# Editing a nanobody against a bacterial toxin

The target is a bacterial toxin, or possibly one domain of it.

Target sequence: MLSVLRLIWDSWNVSHIARHKVTQDEVEEVCHNDPLVQEGKKNCLLVIGITKDKKVLSIILDYEDGKGVYYPVTARAASKKERKLYKQEDDKK

Starting nanobody, numbered sequentially along the chain: QVQLVESGGGLVQAGGSLRLSCAASGSIGRIRGMGWYRQAPGKQRELVAAIISYDIIEYADSVKGRFTLSRDNAKNTVYLQMNSLKPEDTAVYYCNVFQHSQYWGQGTQVTVSS

Structure prediction before any mutation:
């Protein structure tokens, strides 16, 4: 269960995800729309979820100071494997 | 505080190769990104190559297939192998490490003569 109080945005991560044609708003949408959350390598979070426009994203969040505060390190369209995993977990709801 | 030391720049003929290195030292914690940017005179600083998060490597379209980024995690060092260099690659190359804040090296000049 991901409970996001705040995502931290700066010029670095906004410009970085833009290279993958992902906007800040799309990441916010996914993170607040009951995404699939897994622990990733090096103690980060892998977040897979869907935008309002039905785009499935794969997002890496890093922890920040404070409960519910995260830093989006990167985001991109989910792979075929990630889409399949998301669909399987979403079907259980 | 993180200190970054770049090396390996210089003058090379078109078609040649250079290998840049950047060693990070100081208060090294969780690294969100580490890699290389470049800035040519009169242009904005642009991403060349970076390792994002832990194992995701990204390249600028203009360098794909010619440049290879690698990392030695034990030494907190990244290397940029630059092959098939073009005059358009001429720029100051900056090492970048991002933890909670961005840290920048002093820059190393790469000049590719035609």
């Amino acid at each position: 269960m991901l409970s996001v109080l705040r995502l931290i945005w700066d010029s670095w991560n906004v410009s970085h995800i833009a290279r993958h044609k992902v906007t800040q708003d799309e990441v916010e949408e996914v993170c607040h729309n009951d995404p699939l959350v897994q622990e990733g390598k090096k103690n980060c979070l892998l977040v897979i979820g869907i935008t309002k426009d039905k785009k499935v994203l794969s997002i890496i969040l890093d922890y920040e100071d404070g409960k519910g505060v995260y830093y989006p390190v990167t985001a991109r369209a989910a792979s075929k494997k990630e889409r399949k995993l998301y669909k399987q977990e979403d079907d259980k709801k | 505080q993180v200190q970054l030391v770049e090396s390996g720049g210089g003058l090379v003929q078109a078609g040649g190769s250079l290998r840049l290195s950047c060693a990070a030292s100081g208060s090294i914690g969780r690294i969100r990104g580490m890699g290389w940017y470049r800035q040519a005179p009169g242009k904005q600083r642009e991403l060349v190559a970076a390792i994002i998060s832990y194992d995701i490597i990204e390249y600028a379209d203009s360098v794909k297939g010619r440049f290879t980024l690698s990392r030695d995690n034990a030494k907190n060092t990244v290397y940029l192998q630059m092959n098939s260099l073009k005059p358009e690659d001429t720029a100051v190359y900056y090492c970048n490490v991002f933890q909670h804040s961005q840290y920048w090296g002093q820059g190393t000049q790469v000049t590719v003569s035609s």

All structures and outcomes here are computed rather than measured, so each statement about binding is a prediction drawn from a modeled interface.

## Step 1: Arg32→Pro

Arg32→Pro, in the binder's CDR1 loop, is predicted to destabilize the complex. Arginine forms salt bridges with target Asp62 and Glu64, hydrogen-bonds to the backbone of Tyr63 and lies against Tyr71. The variant cannot be placed reliably, but proline has neither the charge nor the reach for these contacts.

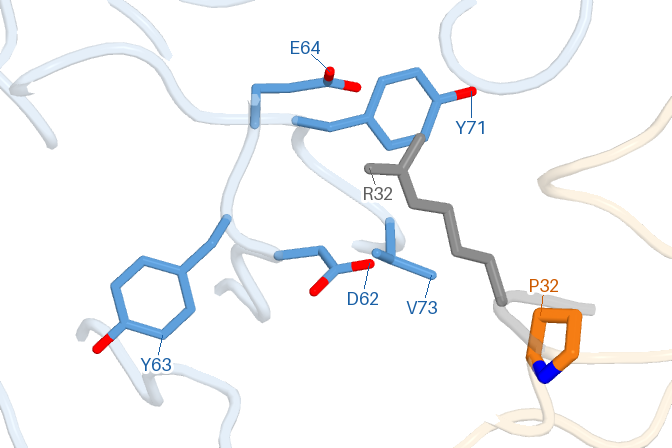
Arg32→Pro is overlaid on the parent pose, with the old side chain gray, the new one orange and target residues, including Asp62, Glu64 and Tyr71, blue. Here and below, any dashes link polar atoms that lie close in one sampled model; a bond that most other predictions lack is treated as absent in the text.

## Step 2: Arg30→Leu

A less stable complex is also predicted for Arg30→Leu in CDR1. This arginine pairs with target Asp62 and hydrogen-bonds to the backbone of Lys42 and Asn43. A leucine side chain can do neither, which may explain why no dependable pose emerges.

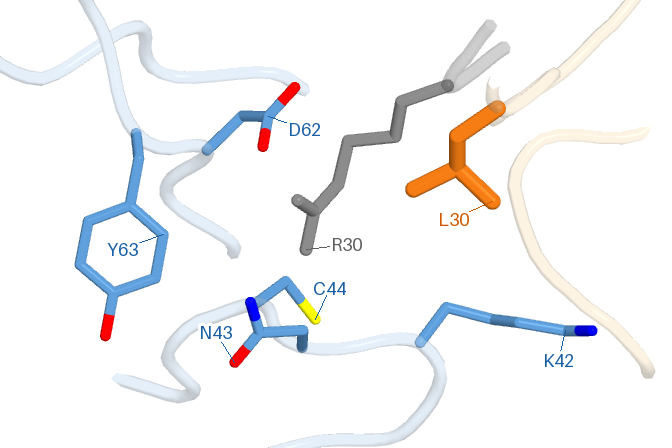
Arg30→Leu is overlaid on the parent pose beside target Lys42, Asn43 and Asp62.

## Step 3: Tyr54→Arg

In CDR2, Tyr54→Arg is predicted to destabilize the complex. Tyrosine rests against target Lys41 and Lys42. The variant's placement is uncertain, but repulsion between arginine and these lysines is a plausible cause.

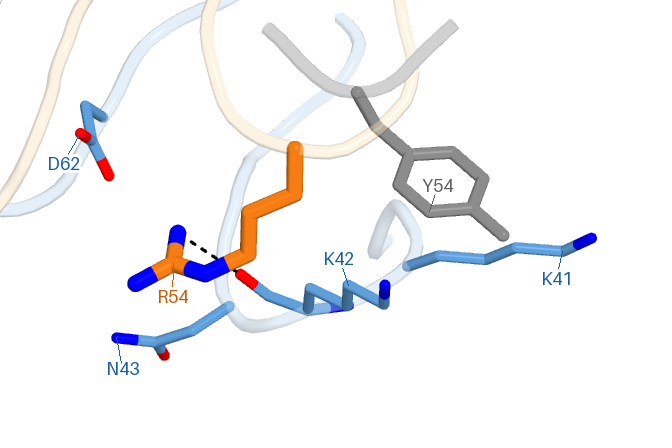
Tyr54→Arg is shown near target Lys41 and Lys42.

## Step 4: Tyr54→Asp + Asp55→Trp + Glu58→His

Together, the CDR2 edits Tyr54→Asp + Asp55→Trp + Glu58→His lower the predicted stability. They remove the tyrosine ring and two acids: Asp55, which pairs with target Lys41, and Glu58, which pairs with target Arg19 and hydrogen-bonds to His20. With three changes and no trustworthy pose, blame cannot be assigned.

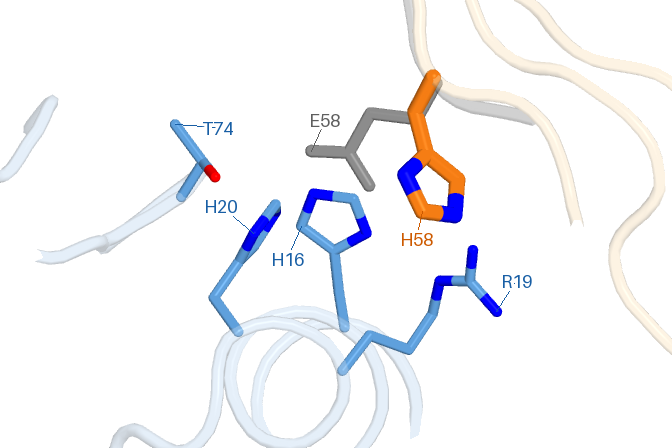
Glu58→His is overlaid on the parent pose near target His16, Arg19 and His20.

## Step 5: Gly33→Asp + Asp55→Asn + Glu58→Asp

The combination Gly33→Asp + Asp55→Asn + Glu58→Asp is predicted to destabilize the complex, so the starting design remains the parent sequence. It puts a charge in CDR1 beside target Trp12, neutralizes the partner of target Lys41 and shortens the acid reaching target Arg19. Any of these could hurt, and the model is too uncertain to separate them.

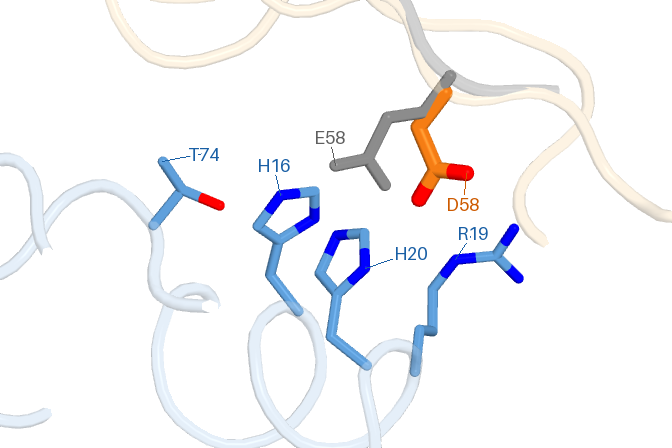
Glu58→Asp is overlaid on the parent pose near target Arg19, His20 and Thr74.

## Step 6: Ser53→Ile

Ser53→Ile, in CDR2, is predicted to stabilize the complex and enters the parent sequence. Serine only grazes target Cys44, Ile60 and Val73, whereas isoleucine sits against Val73 and Asp62. Better filling of this largely nonpolar patch seems to outweigh the losses: binder Asp55's salt bridge to target Lys41, and the packing of binder Arg30 and Ile52 against target Asn43 and Thr74, respectively.

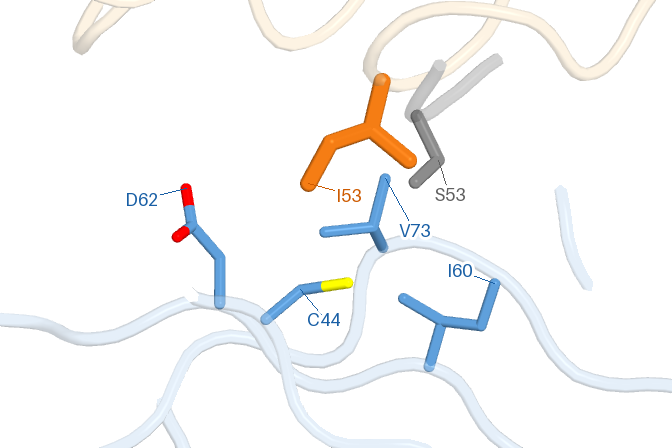
Ser53→Ile is shown among target Cys44, Ile60, Asp62 and Val73.

## Step 7: Gln102→Tyr

The CDR3 edit Gln102→Tyr is predicted to destabilize the complex and is dropped. Glutamine lies against target Trp12. A rigid ring may be too bulky here, although the variant yields no reliable structure to confirm this.

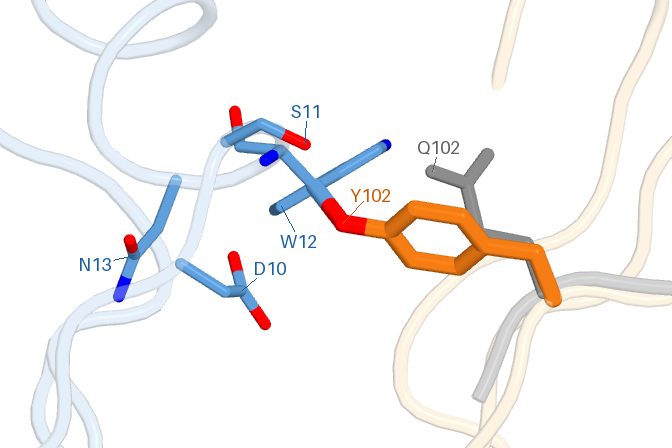
Gln102→Tyr is shown beside target Asp10, Trp12 and Asn13.

## Step 8: Arg32→Phe + Ile56→His + Asn96→Trp

A large destabilization is predicted for Arg32→Phe + Ile56→His + Asn96→Trp, which spans all three CDRs. Binder Ile56 has only glancing contact with target Ile60 and Thr74, as does binder Asn96 with target Trp12. Losing Arg32's salt bridges is an obvious suspect, but the pose is unresolved and either other edit could contribute.

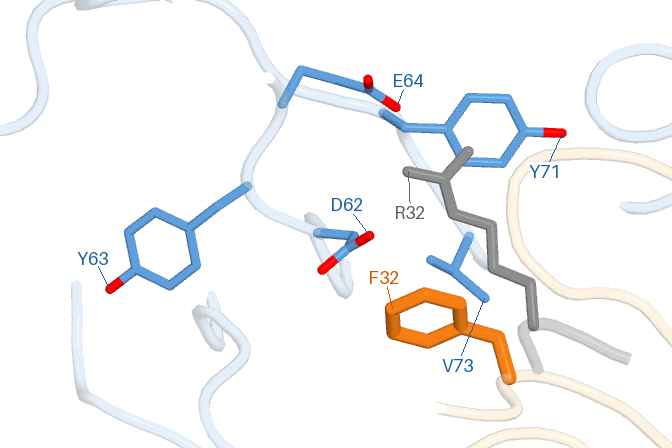
Arg32→Phe is shown near target Asp62, Glu64 and Tyr71.

## Step 9: Tyr54→Glu

Tyr54→Glu leaves predicted stability about the same and is not retained. Tyrosine's packing against target Lys42 gives way to a faint contact with Lys41, without a salt bridge. Binder Ile52 trades target His16 for Thr74, and binder Ile56 gains target Ile60. The ring appears replaceable.

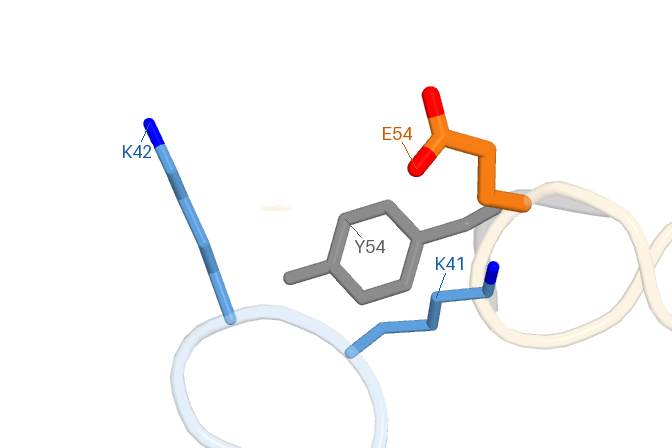
Tyr54→Glu is shown beside target Lys41 and Lys42.

## Step 10: Gln102→Ser

Gln102→Ser is predicted to stabilize the complex and is carried forward. Glutamine presses against target Trp12, while serine hardly reaches it, so added contact does not explain the gain. Taken with step 7, the result suggests that a small side chain suits this position.

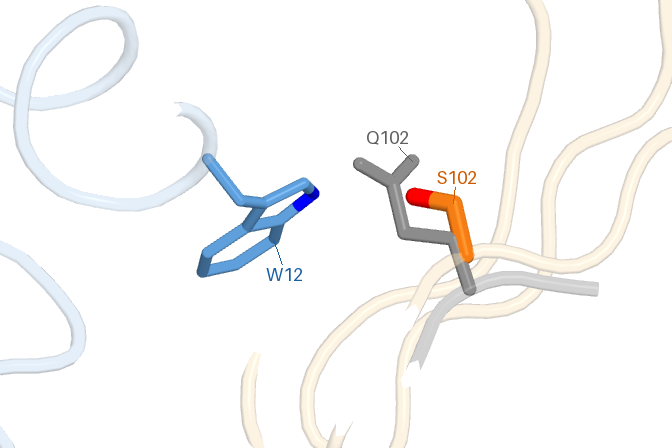
Gln102→Ser is shown next to target Trp12.

## Step 11: Asn96→Ser

With Asn96→Ser in CDR3, predicted stability falls, and the parent sequence stands. Asparagine brushes target Trp12, but serine makes no lasting target contact. Since binder Tyr54 meanwhile gains packing against target Cys44 and Ile60, the contacts do not readily explain the decline.

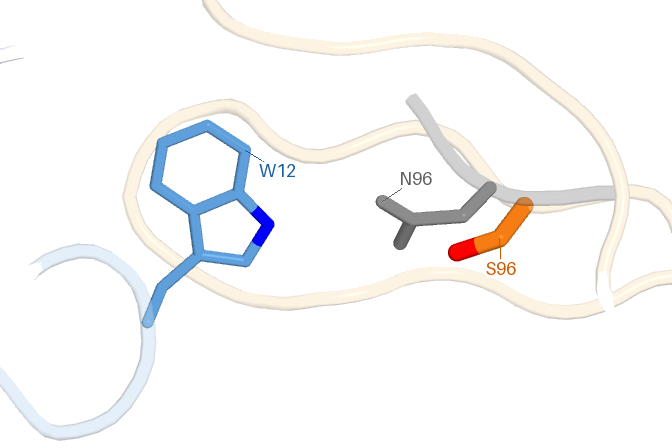
Asn96→Ser is shown near target Trp12.

## Step 12: Phe98→Leu

Phe98→Leu, also in CDR3, is predicted to destabilize the complex. Phenylalanine touches both target Trp12 and Tyr71, whereas leucine keeps only Trp12, perhaps for lack of reach. The binder shifts: its Arg30 loses packing with target Asp62 and a hydrogen bond to Lys42, and its framework Leu47 leaves target Arg19. New contacts from binder Tyr54 apparently do not compensate.

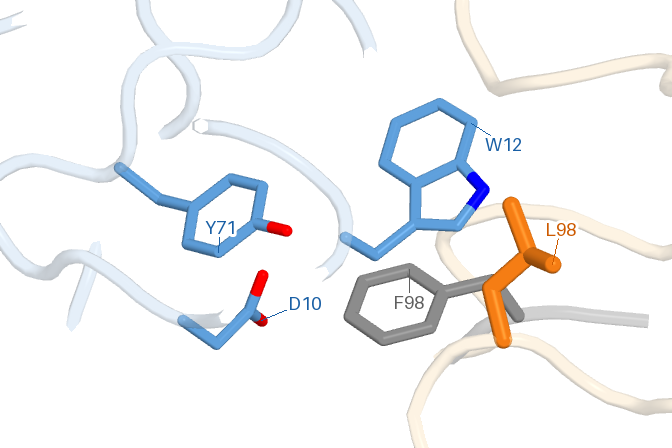
Phe98→Leu is shown with target Asp10, Trp12 and Tyr71.

## Step 13: Arg32→Tyr

Arg32→Tyr is predicted to destabilize the complex greatly. Tyrosine fits against target Trp12, Tyr71 and Val73 and hydrogen-bonds to Asp62, but arginine's salt bridges and its bond to the Tyr63 backbone disappear. Binder Tyr59 also loses its backbone bond to target Arg19, and binder Phe98 leaves target Tyr71. Packing seems a poor substitute for charge at this acidic site.

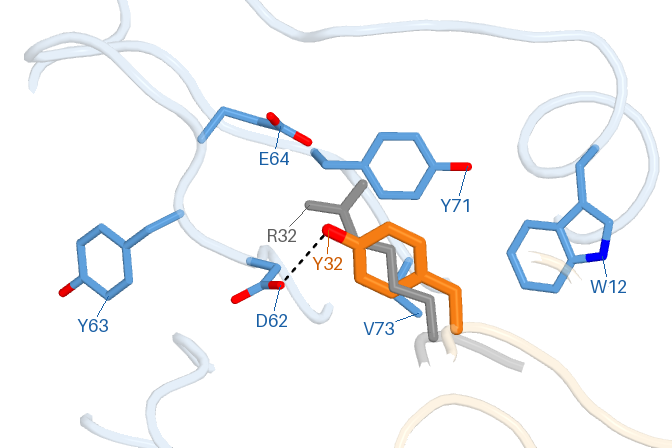
Arg32→Tyr is shown among target Trp12, Asp62, Glu64 and Tyr71.

## Step 14: Arg30→Leu

Repeated in the current parent sequence, Arg30→Leu brings a large predicted destabilization. Arginine still pairs with target Asp62 and bonds to the backbone of Lys42, and the leucine variant again has no well-defined pose. The intervening edits do not appear to make these polar contacts dispensable.

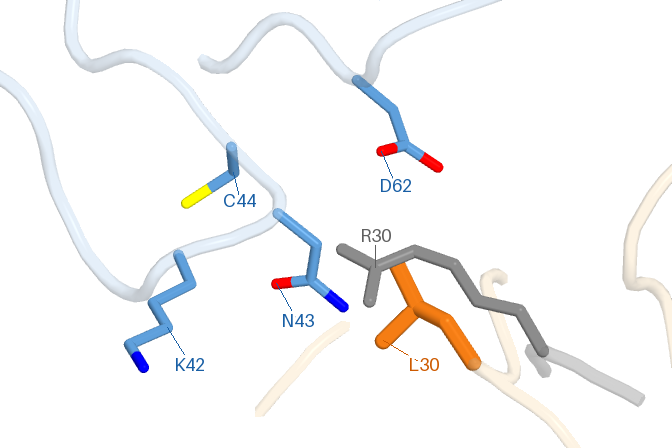
Arg30→Leu is shown near target Lys42, Asn43 and Asp62.

## Step 15: Phe98→Lys

Phe98→Lys is predicted to stabilize the complex and joins the parent sequence. Lysine gives up target Tyr71 but stays against Trp12 and adds a salt bridge to Asp10, while binder Asn96 gains a hydrogen bond to target Trp12. Like leucine, lysine offers a hydrocarbon surface to the tryptophan, so its charged tip probably makes the difference.

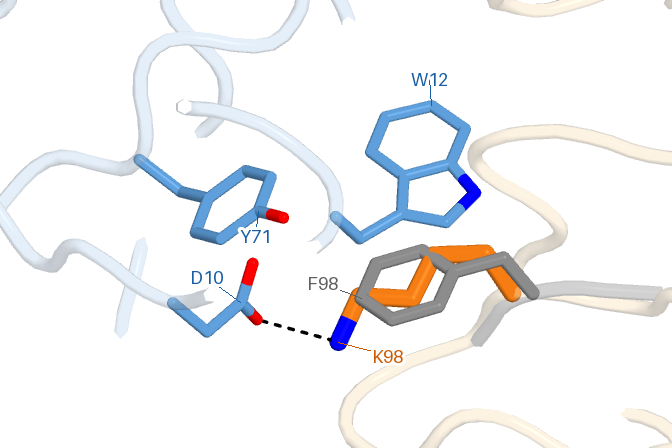
Phe98→Lys is shown with target Asp10, Trp12 and Tyr71.

## Step 16: Tyr54→Ser

Tyr54→Ser is predicted to be roughly neutral and is not adopted. Serine contacts target Ile60 instead of Lys42, and binder Ile56 also settles against Ile60. Target Lys42 gains a salt bridge with binder Asp55 but comes near the like charge of binder framework Arg71. These effects may cancel.

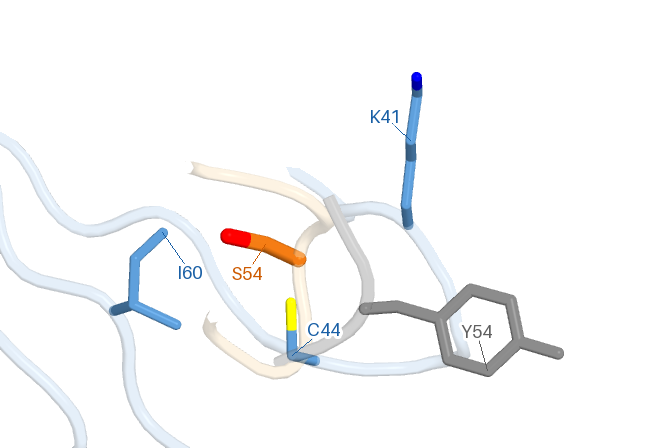
Tyr54→Ser is shown near target Lys41, Cys44 and Ile60, with the parent overlaid on the new pose.

## Step 17: Glu58→Ile

Predicted stability drops sharply with Glu58→Ile. In the parent sequence, glutamate hydrogen-bonds to target His16, His20 and Thr74 and pairs with Arg19. Isoleucine merely rests against target Trp12 and His16. Losing the polar network likely outweighs the gains, which include a hydrogen bond from binder Tyr37 to target Trp12.

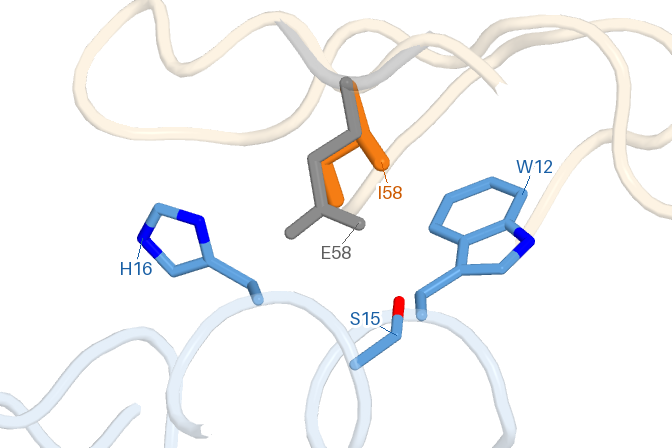
Glu58→Ile is shown near target Trp12, Ser15 and His16, with the parent overlaid on the new pose.

## Step 18: Gly33→Ser + Tyr54→Gly + His100→Arg

Gly33→Ser + Tyr54→Gly + His100→Arg is predicted to stabilize the complex, and all three edits are kept. In CDR3, histidine scarcely reaches target Glu64, whereas arginine forms salt bridges with Glu64 and Asp65. Binder Ser33 meets target Trp12 more fully than glycine does.

Binder Gly54 makes little contact, but its neighbor Ile53 now lies against target Lys42 and Cys44, and binder Asp55 against target Lys41. In exchange, binder Ile52 leaves target Trp12 and His16, and binder Tyr59 loses its bond to target Arg19. The new charge pairs and the repacking could both help, and no edit can be credited alone.

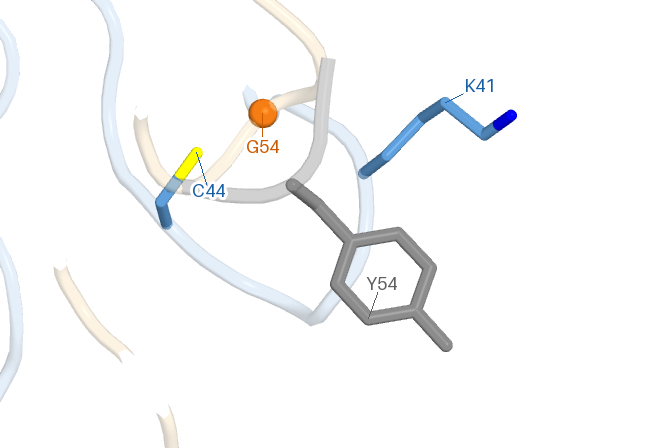
Tyr54→Gly is shown near target Lys41 and Cys44, with the parent overlaid on the new pose.

## Step 19: Arg32→Tyr

In this parent sequence, Arg32→Tyr is again predicted to destabilize the complex severely. Tyrosine preserves the packing against target Asp62, Tyr71 and Val73 and hydrogen-bonds to Asp62, but forfeits the salt bridges and the Tyr63 backbone bond. Binder Ile53 also withdraws from target Lys42 and Cys44. Binder Arg100 apparently cannot stand in for Arg32.

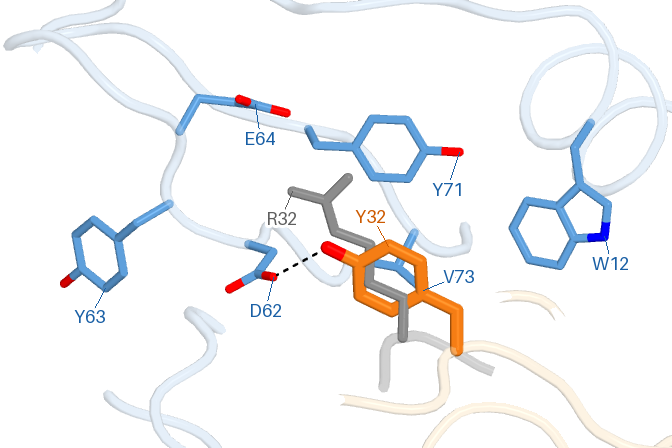
Arg32→Tyr is shown among target Asp62, Glu64, Tyr71 and Val73.

## What the predictions favor

The best design comes from step 18 and carries Gly33→Ser + Ser53→Ile + Tyr54→Gly + Phe98→Lys + His100→Arg + Gln102→Ser. Its interface is modeled with confidence, and its complex is predicted to be far more stable than the starting one.

Final sequence: QVQLVESGGGLVQAGGSLRLSCAASGSIGRIRSMGWYRQAPGKQRELVAAIIIGDIIEYADSVKGRFTLSRDNAKNTVYLQMNSLKPEDTAVYYCNVKQRSSYWGQGTQVTVSS

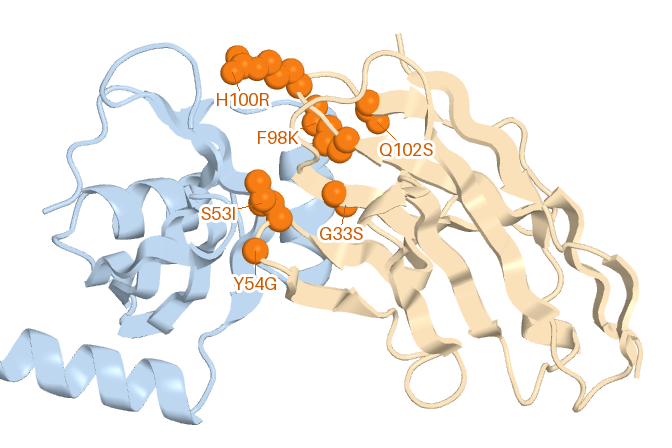
The final complex shows the target in pale blue and the binder in pale orange, with side chains that differ from the start as orange spheres.

The predictions favor long, positive side chains facing the target's acids. Binder Arg30 and Arg32 both engage target Asp62, and Arg32 also reaches Glu64. Binder Lys98 pairs with target Asp10 while lying along Trp12. Binder Arg100 extends the pattern to target Glu64 and Asp65, although it is tested only in combination.

Elsewhere on the binder, they favor glutamate at 58 for hydrogen bonds to target His16, His20 and Thr74, and nonpolar isoleucine at 53 beside target Cys44 and Val73. Around target Trp12, they prefer asparagine at binder position 96 and a small serine at 102.

Binder position 54 tolerates several side chains, though arginine is disfavored beside the target's lysines. Leucine at 98 and tyrosine at 102 are also best avoided. The largest predicted penalties for single edits come from replacing the charged residues at 30, 32 or 58 with hydrophobic or aromatic ones, even when the replacement packs well.